# A nanobody against a ferritin-like domain, swap by swap

A tyrosine on one helix of the target, a ferritin-like domain-containing protein from a Marinimicrobia bacterium, lay against three aromatic side chains of the starting nanobody. All structures and outcomes here were predicted by computer, and none was tested experimentally.

Target: MSNTNAPTVYTAADATGDYRDMLLRLMTRQLYAETATAEVFGRSIGVAPTWREKHLAAEFALEEAQHSQILCNLLTDLGEDPENLIANRPPAASFWSVDLDN

Starting nanobody: QVQLVESGGGLVQAGGSLRLSCAASESTRNLLAMGWFRQAPGPEREFVATIDLNGDELYYRNSVKGRFTISRDNAKNTVYLQMNNMKPEDTAVYYCAALDLRYRRRYGPFNYWGQGTQVTVSS

Here is the predicted structure of the unmutated complex.
Amino acid sequence: MSNTNAPTVYTAADATGDYRDMLLRLMTRQLYAETATAEVFGRSIGVAPTWREKHLAAEFALEEAQHSQILCNLLTDLGEDPENLIANRPPAASFWSVDLDN
Amino acid sequence: QVQLVESGGGLVQAGGSLRLSCAASESTRNLLAMGWFRQAPGPEREFVATIDLNGDELYYRNSVKGRFTISRDNAKNTVYLQMNNMKPEDTAVYYCAALDLRYRRRYGPFNYWGQGTQVTVSS
């Protein structure tokens, strides 16, 4: 909700200094997690035992992919190349709380 | 729509401590991060501290590292800022803010803001 307490509107492109460094680290780590999660749900479609479960996996994969696109847009505003970041994503242990159930 | 309410501001002598609280009105499930910003006289708020609500990573403005600590209590949907060894230059209105993954791109990354709480550090 936009309200009287909101600061002057700035895009991520206007961020400098410690704030920009924080945004880069936060958003890159989250991009890695969101894209990896989308891939996990995507792979699960094939192995899910019922159509209902396949349908849910596809919905979750889409949701995670949509979150990833928002992060890509923000990282682009910060001057990063999200496709390159994703292509060079490090091992999951470096950015992901381990979820051994899926 | 999450609402954020700050508390704990006040007057403190230089070298003293204060603890700020920010309570979220609802579950923080859709929030990527919460954090603290401050505004002294002037046009812009400055970043102070952020906590990643998914991975518990902590981020600080360089001038407050070692003096301020951000933490959370998920059961209460509350984030805290412990401010130690305070200096006159820490005097500002402190705002709690949250980053929702579904925010609109054009309005900056942090898209929910509290009303602010005054912190004054006397020399």

Numbering is sequential along each chain, without an antibody scheme. The tyrosine was target Y19, met by binder F37, F47 and F110. The site continued along that helix through M22, L26 and Q30, and included a second helix around H67 and a loop near the N-terminus. Each design was compared with the template, the best sequence up to that point.

## R102E and R105N

In CDR3, R102 only grazed target H67 and I70, and R105 had no stable partner. The double swap was a better predicted binder and became the template. E102 hydrogen-bonded to target H67, despite sitting near the like-charged E63, while N105 stayed unengaged. The new bond or the reduced positive charge may have helped, but the swaps were never separated.

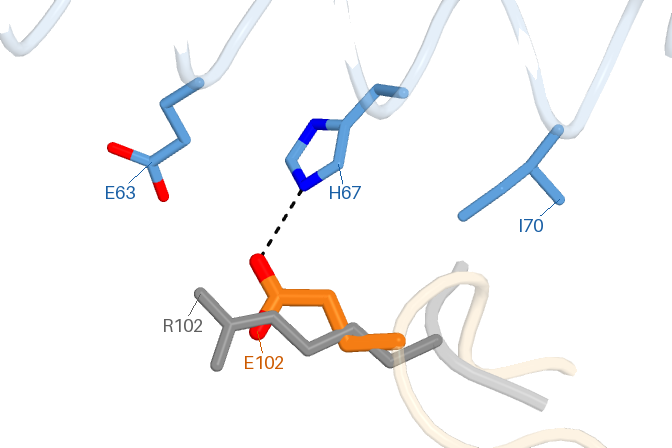
R102E near target E63, H67 and I70, with the old side chain gray, the new one orange and target residues blue. These views use one predicted model apiece and draw its polar contacts as dashes; a bond that most other predictions lack is treated as absent in the text.

## Y107D

CDR3's Y107 rested against target A6. Replacing it made no appreciable difference in silico, and the template stayed. D107 merely brushed target V9, while the binder's framework adjusted its contacts with the same loop. The ring appeared dispensable.

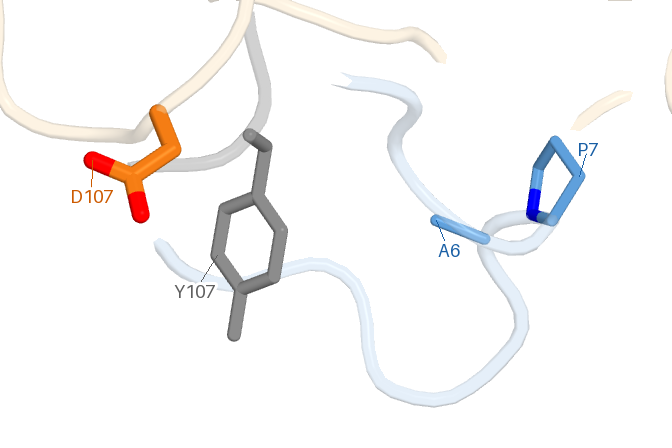
Y107D with target A6 and P7.

## L32I, L58T and L101I

L32 in CDR1 touched target L26 and Q30, L58 in CDR2 had no lasting contact, and L101 in CDR3 met H67 and L71. Predicted binding was about level, so the swaps were dropped. I32 kept only Q30, T58 remained free, and I101 added I70. Exchanging leucine for its isomer probably preserved similar nonpolar packing.

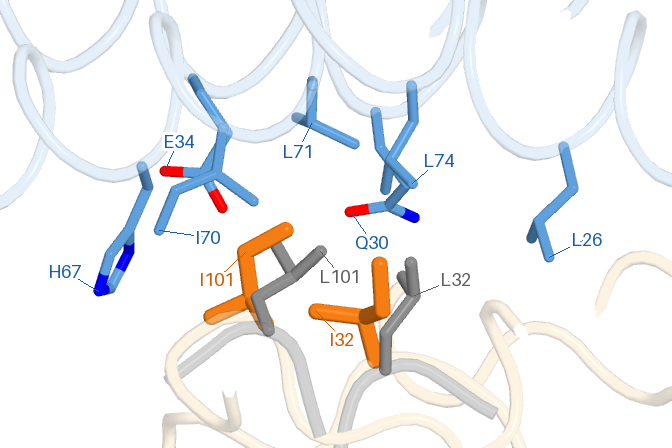
L101I and L32I among target L26, Q30, H67, I70 and L71.

## T50S, G55L and E57R

Within CDR2, T50 lay against target M22, G55 had no steady partner, and E57 leaned on target R29. This design underperformed the template in silico. S50 nearly lost M22, and L55 reached target R29. R57 formed a salt bridge with target D99 but also brought its positive charge close to R29. Repulsion and thinner packing were both plausible causes, since binder A33 and D52 also let go of L26.

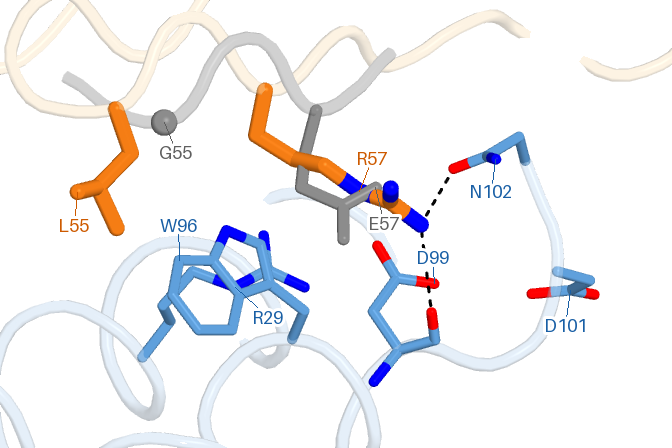
E57R and G55L near target R29, W96 and D99.

## Y59E, G108R and F110S

CDR2's Y59 spanned target M22, R25 and L26. In CDR3, G108 skimmed Y10 and T11, and F110 covered Y19 and M22. The combination was expected to hurt badly and was discarded. The nanobody docked differently, with E59 at target P91 and A92, R108 salt-bridged to E64, and S110 disengaged. Removing both rings from around M22 probably undid the original fit, though R108 may have contributed.

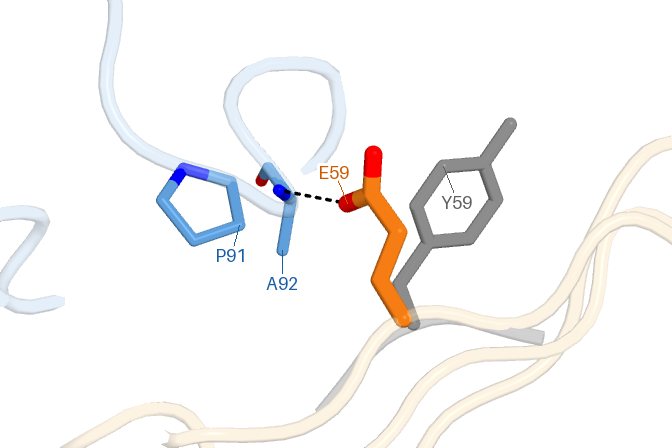
Y59E by target P91 and A92, with the old binder laid onto the new pose.

## N54I

N54 in CDR2 hydrogen-bonded to target Q30. The variant was neither a better nor a poorer predicted binder, and was not kept. Isoleucine could not make that bond and hardly reached Q30, suggesting that the bond contributed little.

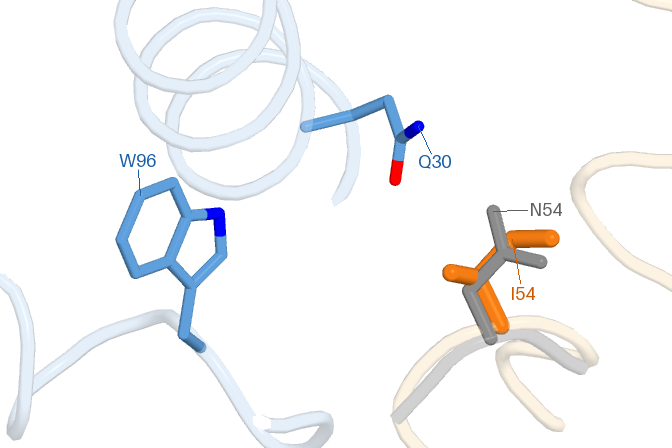
N54I beside target Q30 and W96.

## E57S and L101P

Binder E57 lay along target R29, and L101 against H67 and L71. Swapping both gave a poorer predicted binder, which was set aside. The pose shifted, with S57 hydrogen-bonding to target R29 and P101 just grazing I70. Proline's short, constrained ring may have cost CDR3 its grip on the second helix, although the lost charge at 57 could also have mattered.

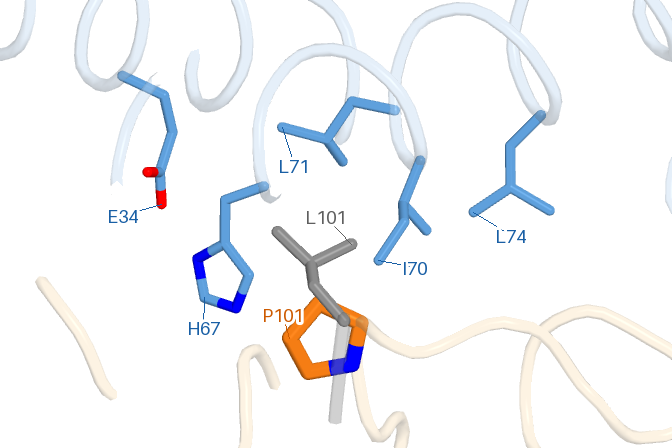
L101P facing target H67, I70 and L71.

## Y59R and F110A

Binder Y59 and F110 shared target M22, with Y59 extending to R25 and L26, and F110 to Y19. This pair fell far below the template in silico. No reliable binding arrangement emerged, so no new contacts could be read. The result again suggested that at least one ring was needed, without showing which.

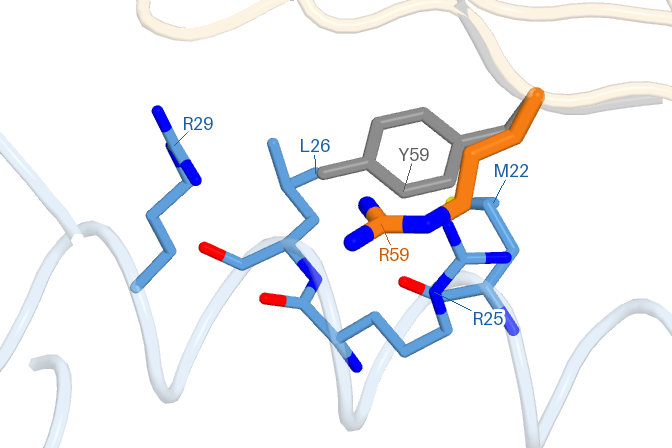
Y59R near target M22, R25, L26 and R29, with the variant laid onto the earlier design's pose.

## L32I, L99F and Y107D

Binder L32 touched target L26 and Q30, Y107 touched A6, and L99 in CDR3 only just reached L26 and M27. The design outperformed the template in silico, and all three swaps were carried forward.

F99 settled against target L26, M27 and L74, while I32 kept Q30 and D107 had no regular partner. In CDR1, binder R29 gained a salt bridge to target E63, and binder N30 bonded to H67 as E102 released it. The other two swaps had appeared in neutral designs, so a larger ring filling nonpolar space was the likeliest explanation, though L99F was never tried alone.

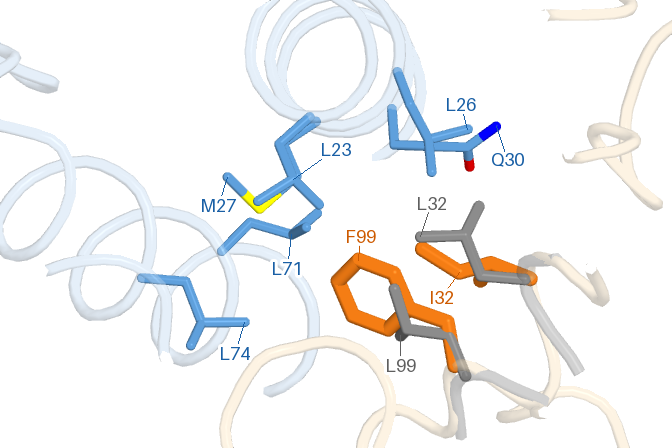
L99F and L32I with target L26, M27, Q30 and L74.

## I32W and P109R

I32 contacted target Q30, and CDR3's P109 nestled among T11, A12 and L23. Together the swaps were expected to hurt, and neither was retained. The pose moved: W32 reached target H67 and L71, R109 kept only T11, and the CDR1 bonds to E63 and H67 disappeared. Tryptophan's bulk may have displaced the binder, or arginine may have suited proline's largely nonpolar niche poorly.

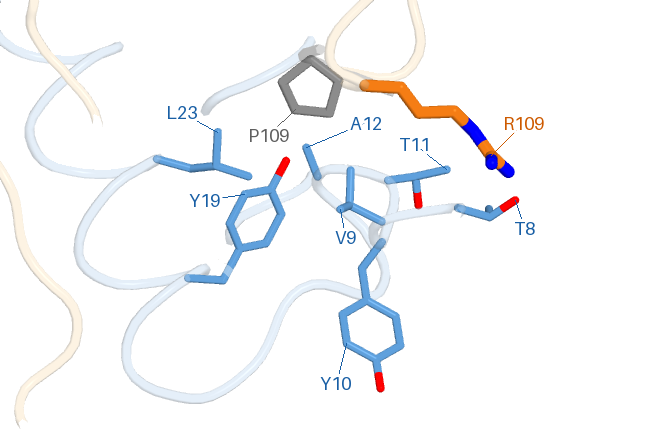
P109R among target T11, A12, Y19 and L23.

## L101I

By now binder L101 touched target H67, I70 and L71. Changing it alone left predicted binding essentially unchanged, and leucine stayed. I101 met the same residues, and binder E102 regained its bond to H67. Either aliphatic shape seemed adequate.

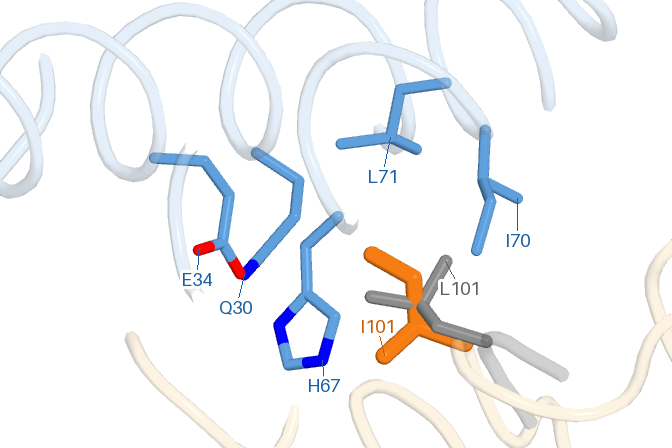
L101I against target H67, I70 and L71.

## D56G

D56 in CDR2 had no consistent contact with the target. The swap was expected neither to help nor to hurt, and was not adopted. Glycine made no contact either, as suited a position outside the interface.

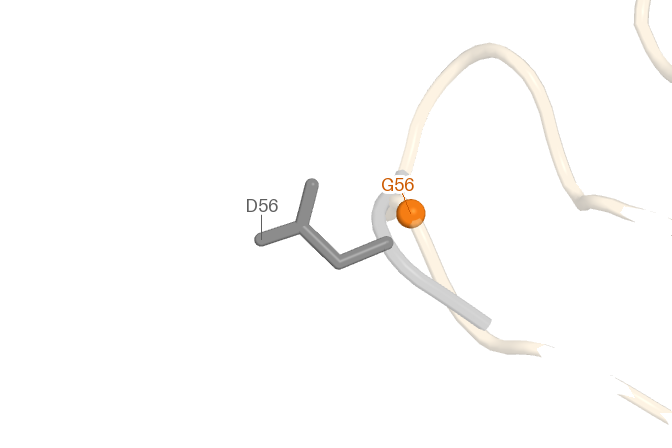
D56G, with no target residue close enough to be drawn.

## A33G

A33 in CDR1 rested on target L26. The glycine variant matched the template in silico without replacing it. G33 scarcely touched L26, and binder D52 lost it too, but I32 moved in, perhaps offsetting the missing methyl group.

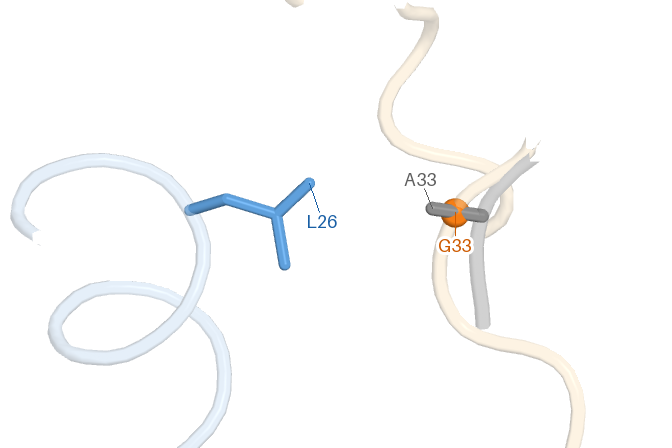
A33G next to target L26.

## F99Y

Binder F99 lay against target L26, M27 and L74. Adding a hydroxyl produced a poorer predicted binder, so phenylalanine remained. Y99 kept M27 and L74 but lost L26. Binder F110 also left L23, and the salt bridge to target E63 broke. The polar tip probably fitted badly in these hydrophobic surroundings.

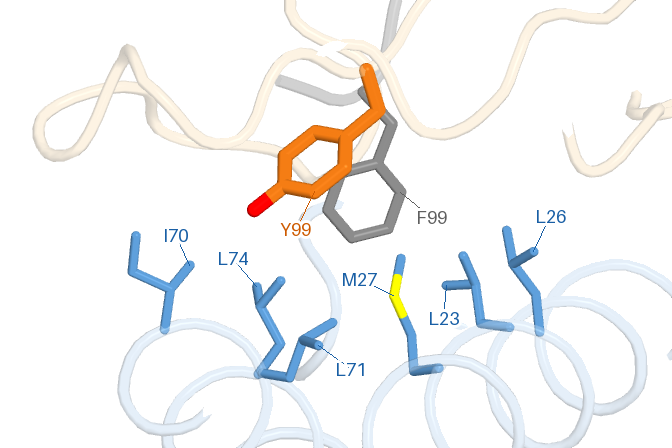
F99Y among target L23, L26, M27 and L74.

## I32H, F99M and P109W

I32 met target Q30, F99 met L26, M27 and L74, and P109 met T11, A12 and L23. The triple swap underperformed by a wide margin in silico and was dropped. H32 hydrogen-bonded to target Q30 and E34, M99 lost L74, and W109 spread as far as M27, L74 and L78. Meanwhile the CDR1 bonds to E63 and H67 vanished, as did F110's contact with L23. Tryptophan may have crowded its neighbors, but the contacts did not single out a cause.

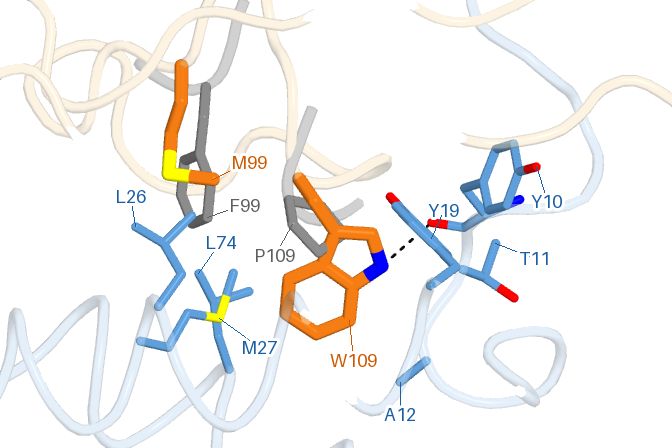
P109W and F99M near target T11, A12, L26, M27 and L74.

## G108E

G108 in CDR3 made only glancing contact with target Y10, T11 and A12. This swap was expected to help and entered the template. E108 lay along V9, Y10 and T11, binder D107 formed a backbone hydrogen bond with A12, and Y103 reached Q66. No salt bridge appeared, so the gain plausibly came from added packing and a better-seated loop.

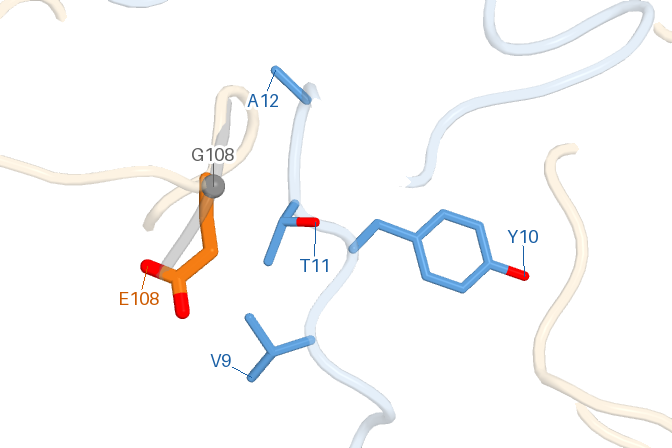
G108E alongside target V9, Y10, T11 and A12.

## The resulting nanobody

The best design carried L32I, L99F, R102E, R105N, Y107D and G108E. It was a far better predicted binder than the start, with a confidently modelled interface.

Final sequence: QVQLVESGGGLVQAGGSLRLSCAASESTRNLIAMGWFRQAPGPEREFVATIDLNGDELYYRNSVKGRFTISRDNAKNTVYLQMNNMKPEDTAVYYCAAFDLEYRNRDEPFNYWGQGTQVTVSS

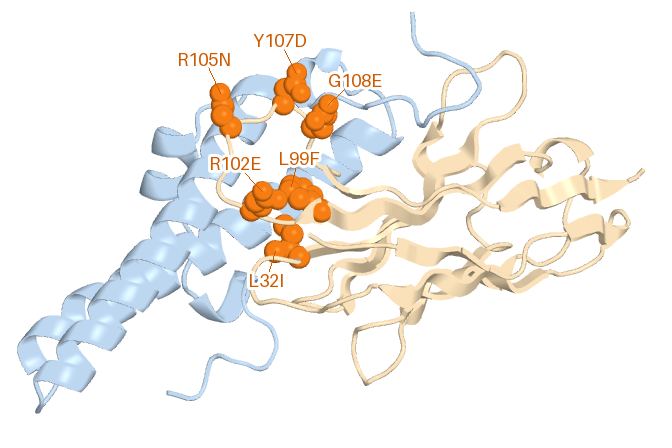
The final complex, with the target pale blue, the binder pale orange and side chains that differ from the start as orange spheres.

## What the target wants

The predictions favored aromatic cover over target Y19, M22, L23 and L26, supplied by binder Y59 and F110 alongside the untested framework residues F37 and F47. They preferred phenylalanine to tyrosine at binder 99, against target L26, M27 and L74, and accepted leucine or isoleucine at 101, against H67, I70 and L71.

Along the target's N-terminal loop, the favored design had glutamate at binder 108 and a compact proline at 109. At the polar rim it paired binder E57 with target R29, and binder R29 with target E63, although neither pairing was tested alone. Binder positions 33, 54, 56 and 107 tolerated the swaps tried.

The predictions argued most strongly against removing Y59 and F110 together, and also against a hydroxyl on the ring at 99. Bulky residues at 32 and 109, proline at 101 and arginine at 57 deserve caution, with the caveat that each appeared only alongside other swaps.